# A nanobody against a Paenibacillus BMC domain-containing protein

The target, a BMC domain-containing protein from Paenibacillus: MNRALATVKVRGLADVIRVFDLIVKNTYVELVKVLHETMGGSLVIIFRGSLGQVREAEALVMEMCILRNIDYELNVIPNFDFDIVALDNKGIEMN

The starting nanobody, numbered sequentially like the target: QVQLVETGGGLVQAGGSLRLSCAASGSTFSIKNMGWFRQAPGKEREFVATIKWDSGLTYYADSVKGRFTISRDNGKNMVYLQMHSLKPEDTAIYYCAASRGWTSNRPETYDYWGQGTQVTVSS

This is the structural model for those sequences.
């Protein structure tokens, strides 16, 4: 059951591409969206899956980012209710 | 406002063990990551280990991997650094640090710092 949602925030375009490529090639999570944060110039990757899949992706992101001196911020919502949020289906926007 | 207090430093023989503790108080709900850094005389502050507060996920500097373990106490706002197989090179002031968002090996990203505890490893 794919009820976990996660966000990964990264400062630079090159670094977000590295994180995006890592997630796409090495994890089973579904990529939902990539957004620009309007302040600070950061980019945010949003992905979903089971909690186990999301935690596995988290571990890979941590390993790659710290090894390459990439600062990142990752947040997990373990049990996100996708059924309640889908009224307009416009997607998730980051502020 | 978060205050961090380290304890557990001291003098230990090479090959010995030591456990550092870090107590967090204040607005601790804002903490997302905690870590340990160390600084030897004349050197820059060096990353040792970090732990994500919610998941428990850890990362270690290569120089301490396999010898040090970072952990957190269940609900008590404590972080520990268990050190084994200590070497004279591990001699430093050890600092506990906390971040409100960023996970990083860079000290600039940590928002709160303890005052440090001295660890001295004799040969």

None of these binders has been made or assayed; all structures and binding effects are computed predictions.

## CDR3 and the flanking contacts

Trial 1 introduces Y59N/W102F/N105G. Next to the parent sequence, here the starting nanobody, this variant is predicted to bind far worse. In the parent, CDR2 residue Y59 rests on the target's E63 and I66. In CDR3, W102 covers target residues K9, R11, D71, Y72 and E73, while N105 packs against I66 and hydrogen-bonds to its backbone and to N69. All three replacements are smaller, but the variant has no reliable pose from which to apportion the loss.

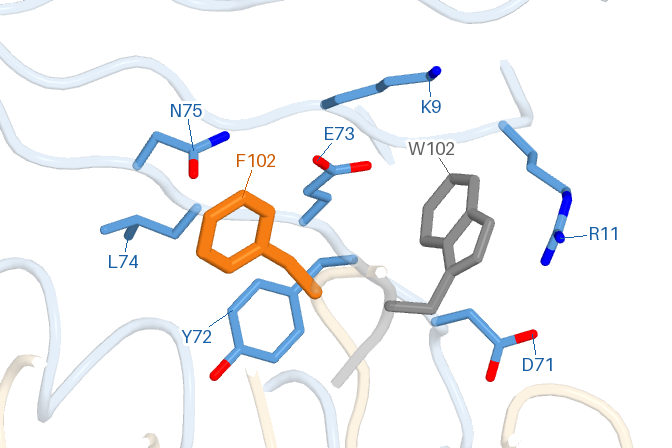
W102F, overlaid on the parent's pose, with the old side chain in gray, the new one in orange, and target residues including K9, R11 and D71 to N75 in blue. Only one of the repeated predictions is pictured each time, with dashes for its possible hydrogen bonds; some don't hold up in repeat predictions, and the text doesn't count them.

Trial 2 tries K32L/S104I/N105E. With these mutations included, the binder is expected to fall far short of the parent sequence. The parent's K32, in CDR1, hydrogen-bonds to target N75, and S104, in CDR3, to target D71. Leucine and isoleucine side chains cannot form such bonds, and E105 would bring a negative charge toward D71. These are only possible causes, since the variant cannot be placed with confidence.

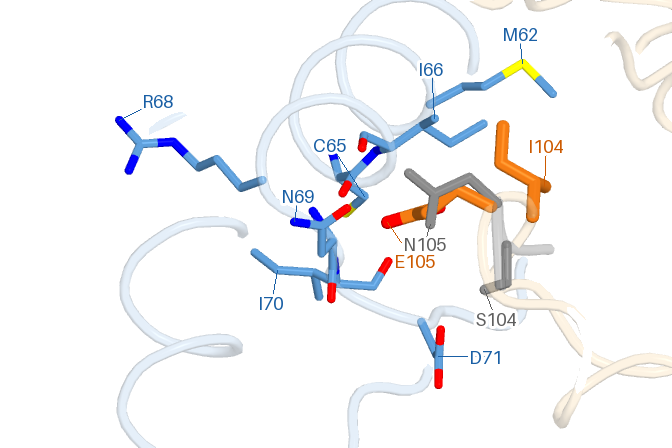
N105E and S104I, overlaid on the parent's pose, with target residues including I66, N69 and D71.

## Between the target helix and the D71 loop

In trial 3, K52L yields a binder predicted to grip the target more firmly than the parent sequence. K52, in CDR2, forms a salt bridge with target E58, packs on M62 and hydrogen-bonds to the backbone of L74. Leucine gives up both polar bonds and lies against E58 and M62 on the helix. Nearby, the binder's D54 exchanges an unfavorable approach to E58 for a salt bridge with target R55, although L57 loses touch with M62. Leucine probably suits the methionine surface and avoids the cost of stripping water from a charged group. K52L is carried forward.

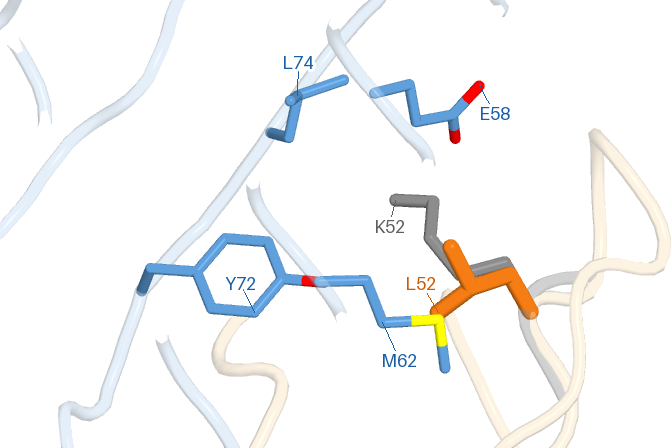
K52L with target residues E58, M62, Y72 and L74.

Trial 4 makes W102L/N105I, and the variant is modelled as binding worse than the parent sequence, now the K52L design. L102 retains target D71 and Y72 but loses the tryptophan's reach to K9, V10, R11 and E73. I105 keeps the packing on I66 without the asparagine's hydrogen bonds, and the binder's Y59 slips off E63. New contacts from binder L57 to M62 and from R106 to N69 apparently do not compensate. Neither mutation can be blamed individually, and the pair is dropped.

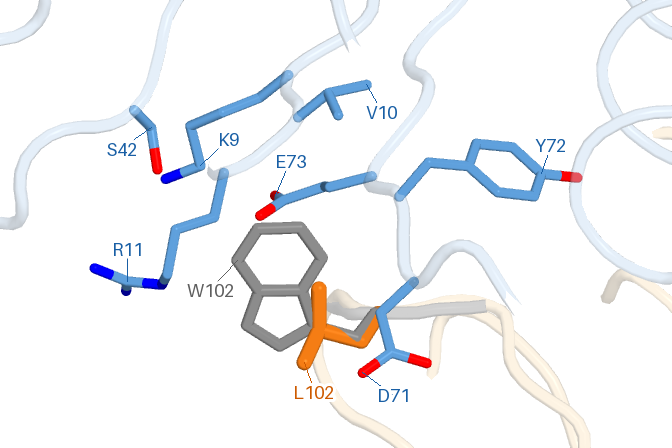
W102L with target residues including K9, R11, D71 and Y72.

Trial 5 introduces S104P, with which the binder is expected to underperform the parent sequence by a wide margin. The serine packs against target D71 and hydrogen-bonds to it. Proline has neither a hydroxyl nor a backbone NH to donate, and it restricts the loop's shape. No dependable pose emerges, but this single mutation suggests that the bond, the local conformation or both matter.

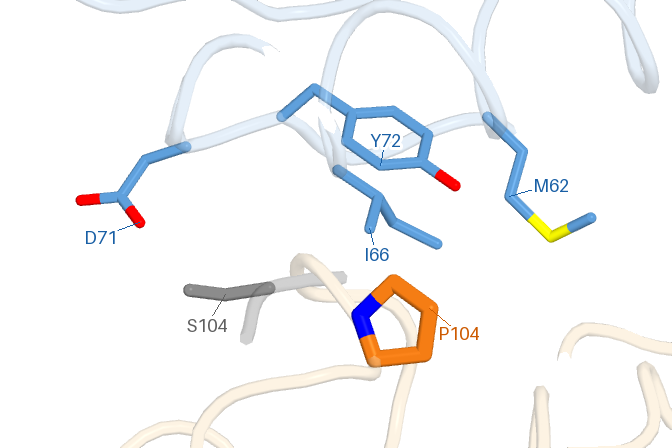
S104P with target residues M62, I66, D71 and Y72.

In trial 6, L52V/W102Q gives a much looser predicted grip than the parent sequence. The shorter V52 only grazes target E58 and M62, and Q102 keeps just Y72 from the tryptophan's broad footprint. The binder's S104 loses its bond to D71, while T103 shifts toward M62 and trades its packing and backbone pairing with Y72 for a different hydrogen bond. The loss plausibly reflects disturbance at both helix and loop.

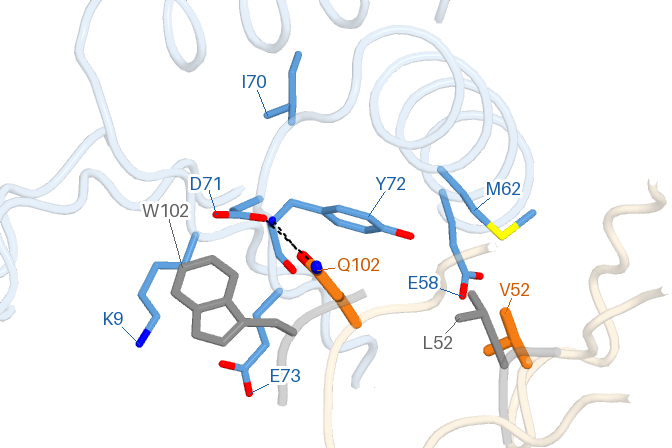
W102Q and L52V with target residues including E58, M62, D71 and Y72.

## The helix face and the pairing with Y72

Trial 7 tests L57F in CDR2. Next to the parent sequence, the variant is predicted to bind worse. Leucine lies on target E58 and A59; phenylalanine keeps both and also reaches R55. The contacts do not explain the decline in this background, and a wider footprint evidently does not guarantee a gain.

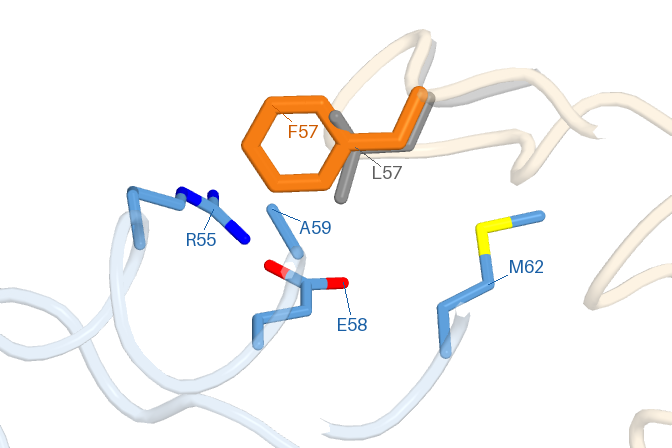
L57F with target residues R55, E58, A59 and M62.

Trial 8 makes Y59H, which is expected to leave the binder trailing the parent sequence. Tyrosine spans target E63 and I66, whereas histidine touches only I66. The smaller, more polar ring may give up packing without gaining anything in return.

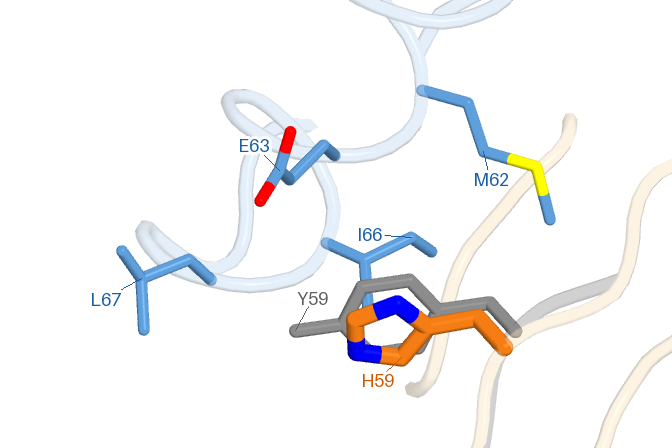
Y59H with target residues M62, E63, I66 and L67.

In trial 9, T103S produces a binder modelled as holding the target far less firmly than the parent sequence. Both residues pack on target Y72 and pair with it backbone to backbone, and the binder's L57 even regains M62. The contacts leave so large a loss unexplained. Threonine's branched side chain favors an extended backbone, so it may help hold CDR3 in shape.

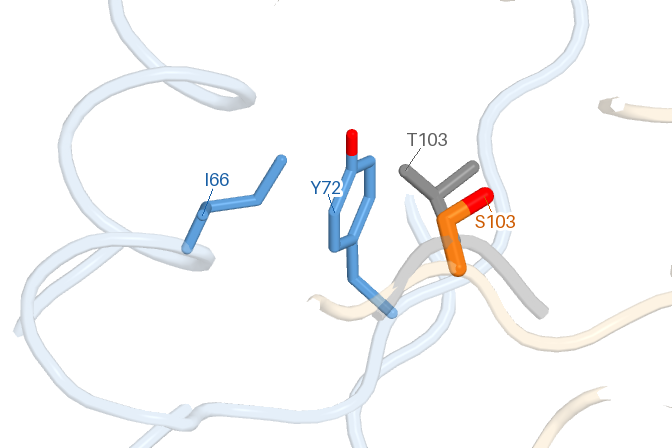
T103S with target residues I66 and Y72.

Trial 10 introduces S55D in CDR2, and predicted binding is far worse than for the parent sequence. The serine hydrogen-bonds to target E58. Aspartate instead places a negative charge beside that glutamate, and its new salt bridge with target R55 merely replaces the one made by binder D54. Repulsion and the lost hydrogen bond probably outweigh the added packing of binder F47 on I66 and L57 on M62.

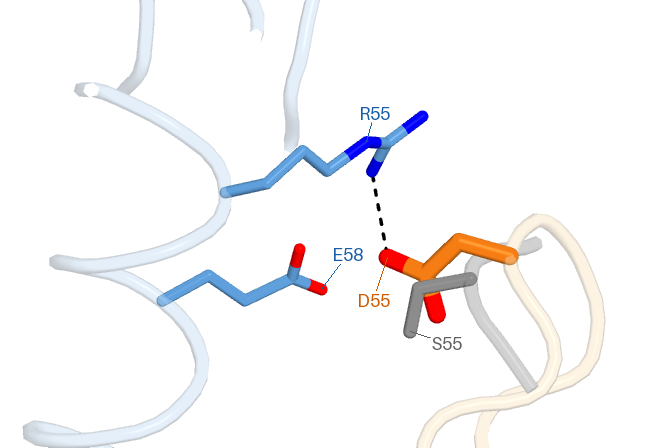
S55D with target residues R55 and E58.

## Around M62 and I66

Trial 11 combines T50A/G101R/S104K. With these in place, the binder is expected to lag far behind the parent sequence. In the parent, T50 in CDR2 only brushes target M62 and I66, and G101 in CDR3 brushes Y72 and E73. Arginine and lysine might seem suited to the acidic E73 and D71, but they put long side chains where very small ones sit and remove the S104 hydroxyl. Crowding is plausible, though there is no trustworthy pose to confirm it.

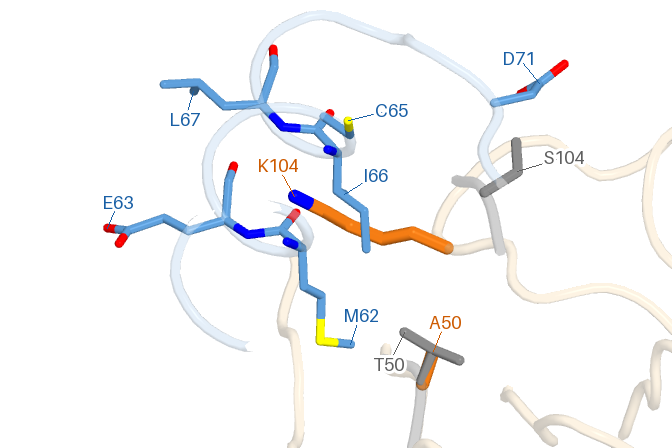
S104K and T50A, overlaid on the parent's pose, with target residues including M62, I66 and D71.

In trial 12, T50V/Y59S/W102L yields a firmer predicted grip than the parent sequence. V50, like the threonine, makes only glancing contact with target M62 and I66. S59 leaves E63 and packs on M62 and I66, and the binder's F47 also settles on I66. L102 keeps only D71 and Y72, and binder R106 no longer sits close to the like-charged target R11.

Closer packing on the hydrophobic part of the helix may account for the gain, although no mutation is isolated. Trial 4 also has L102 and the same charge relief, so these alone do not ensure improvement. All three mutations join K52L in the parent sequence.

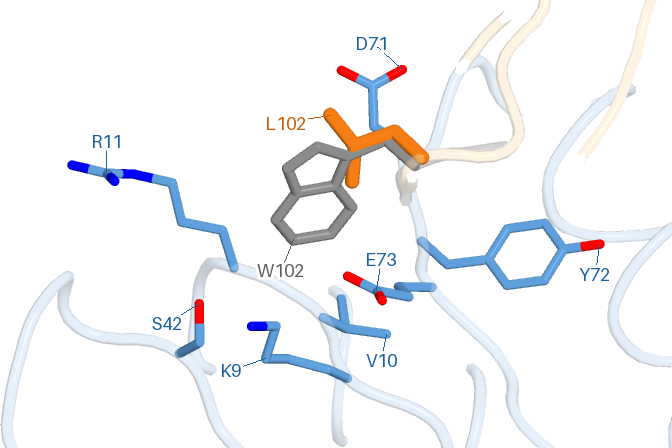
W102L with target residues including K9, R11, D71 and Y72.

Trial 13 adds L57F/N105I, and the variant is predicted to bind better than this new parent sequence. F57 extends the leucine's contacts with target E58 and A59 to R55. I105 gives up hydrogen bonds to N69 and the I66 backbone but still packs on both residues, setting one isoleucine against another. The binder's S55 gains packing on R55, and L52 on E58.

Both mutations appear in earlier unfavorable trials, L57F alone and N105I with W102L. Their value therefore seems to depend on each other or on the changes at binder positions 50 and 59. Both are carried forward.

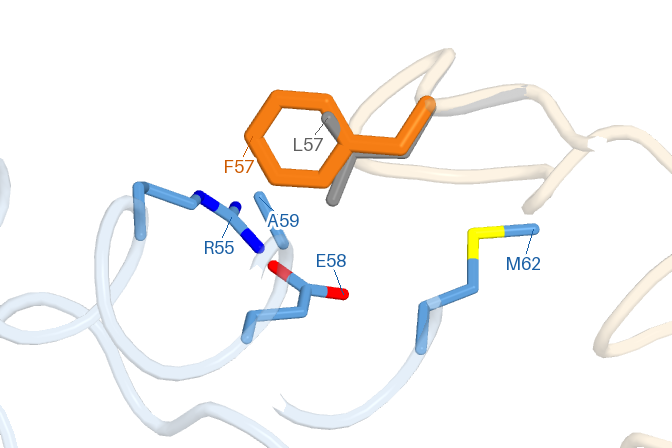
L57F with target residues R55, E58, A59 and M62.

## The polar contacts at E58, D71 and N75

Trial 14 introduces K32R/S59P/L102F, with which the binder is expected to perform far below the parent sequence. The mutations alter the hydrogen-bond donor to target N75, constrain the backbone facing M62 and I66, and enlarge the side chain on D71 and Y72. Any could contribute, and the modelled pose is too uncertain to separate them.

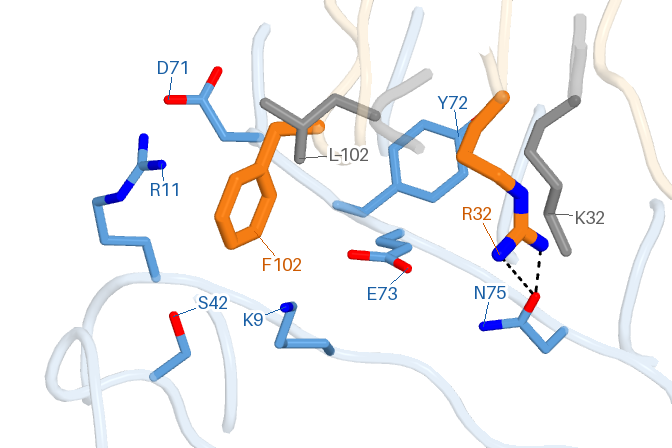
L102F and K32R with target residues including D71, Y72 and N75.

In trial 15, S55G gives a far weaker predicted hold than the parent sequence, with no reliable pose. Glycine removes the side chain that packs on target R55 and hydrogen-bonds to E58, and it makes the backbone more flexible. Because no charge is added, the result suggests that serine makes a contribution of its own.

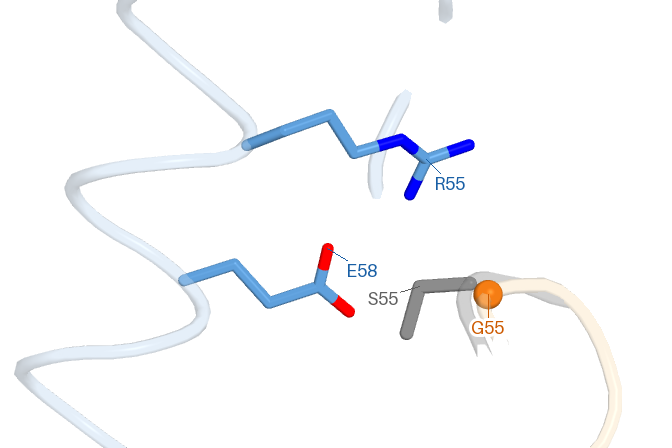
S55G, overlaid on the parent's pose, with target residues R55 and E58.

Trial 16 tries S55E/T58I/R106L. Beside the parent sequence, the variant is predicted to bind far worse. The binder's T58, in CDR2, scarcely meets target M62, but R106, in CDR3, packs on N69 and forms a salt bridge with D71. Leucine cannot keep that bridge, and E55 would bring a negative charge toward target E58. Without a confident pose, both explanations remain inferences.

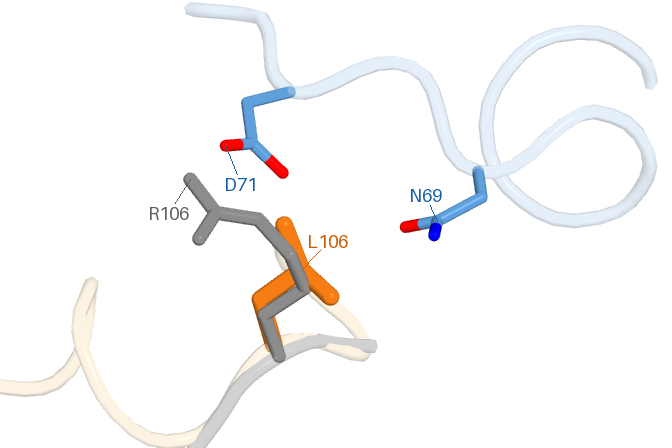
R106L, overlaid on the parent's pose, with target residues N69 and D71.

Trial 17 makes T58R/S104Q, and the binder is expected to fall well short of the parent sequence. Arginine puts a bulky charge at a position that skims target M62. Glutamine can donate hydrogen bonds but may be too long to take the serine's place against D71. The pose is again unresolved, and neither effect is isolated.

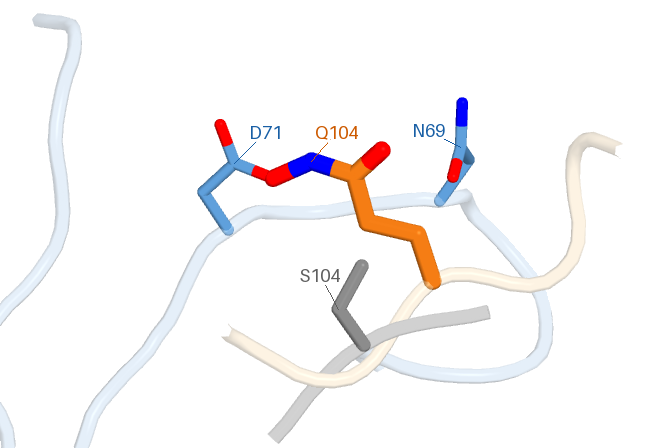
S104Q with target residues N69 and D71.

In trial 18, S55D/I105V yields a binder predicted to grip far less firmly than the parent sequence, with no dependable pose. Valine shortens the side chain lying on target I66 and N69, and aspartate again replaces the hydrogen-bond donor to E58. S55D is strongly unfavorable alone in trial 10, so little can be concluded about valine.

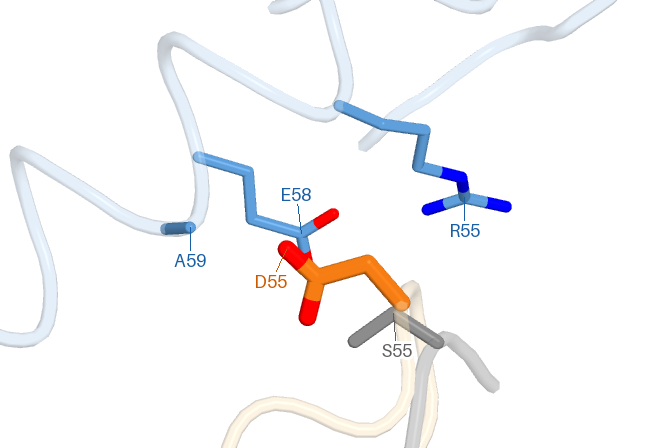
S55D, overlaid on the parent's pose, with target residues R55, E58 and A59.

## What the target asks of a binder

The best design comes from trial 13 and carries T50V/K52L/L57F/Y59S/W102L/N105I. It has a confidently modelled interface and is predicted to bind far better than the starting nanobody.

Its sequence: QVQLVETGGGLVQAGGSLRLSCAASGSTFSIKNMGWFRQAPGKEREFVAVILWDSGFTSYADSVKGRFTISRDNGKNMVYLQMHSLKPEDTAIYYCAASRGLTSIRPETYDYWGQGTQVTVSS

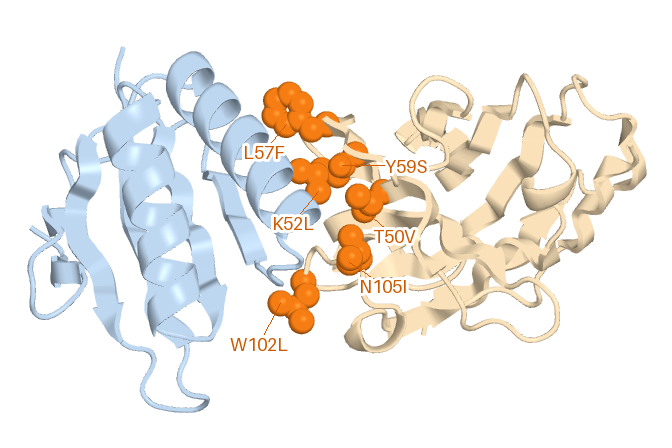
The final complex, with the target in pale blue, the binder in pale orange and the side chains that differ from the start as orange spheres.

Along the target helix from R55 to I66, the predictions favor mostly nonpolar packing. Leucine at binder position 52, against E58 and M62, is the only gain traced to a single mutation. F57 over R55 to A59 and I105 on I66 are favored as a pair, in a binder that already has V50, a small serine at 59 and L102 on D71 and Y72. The tryptophan's wider reach is dispensable in that combination.

The predictions also favor keeping a few closely fitted polar contacts: binder S55 to target E58, S104 to D71, and the T103 backbone to Y72, with threonine preferred to serine. The R106 salt bridge to D71 and the K32 bond to N75 persist as well, though neither is tested alone. The changes to avoid are an acidic residue or glycine at binder position 55, proline at 104 and, less certainly, any bulky residue there. Elsewhere, a side chain is best judged together with its neighbors, since the same mutation can accompany a predicted loss in one background and a gain in another.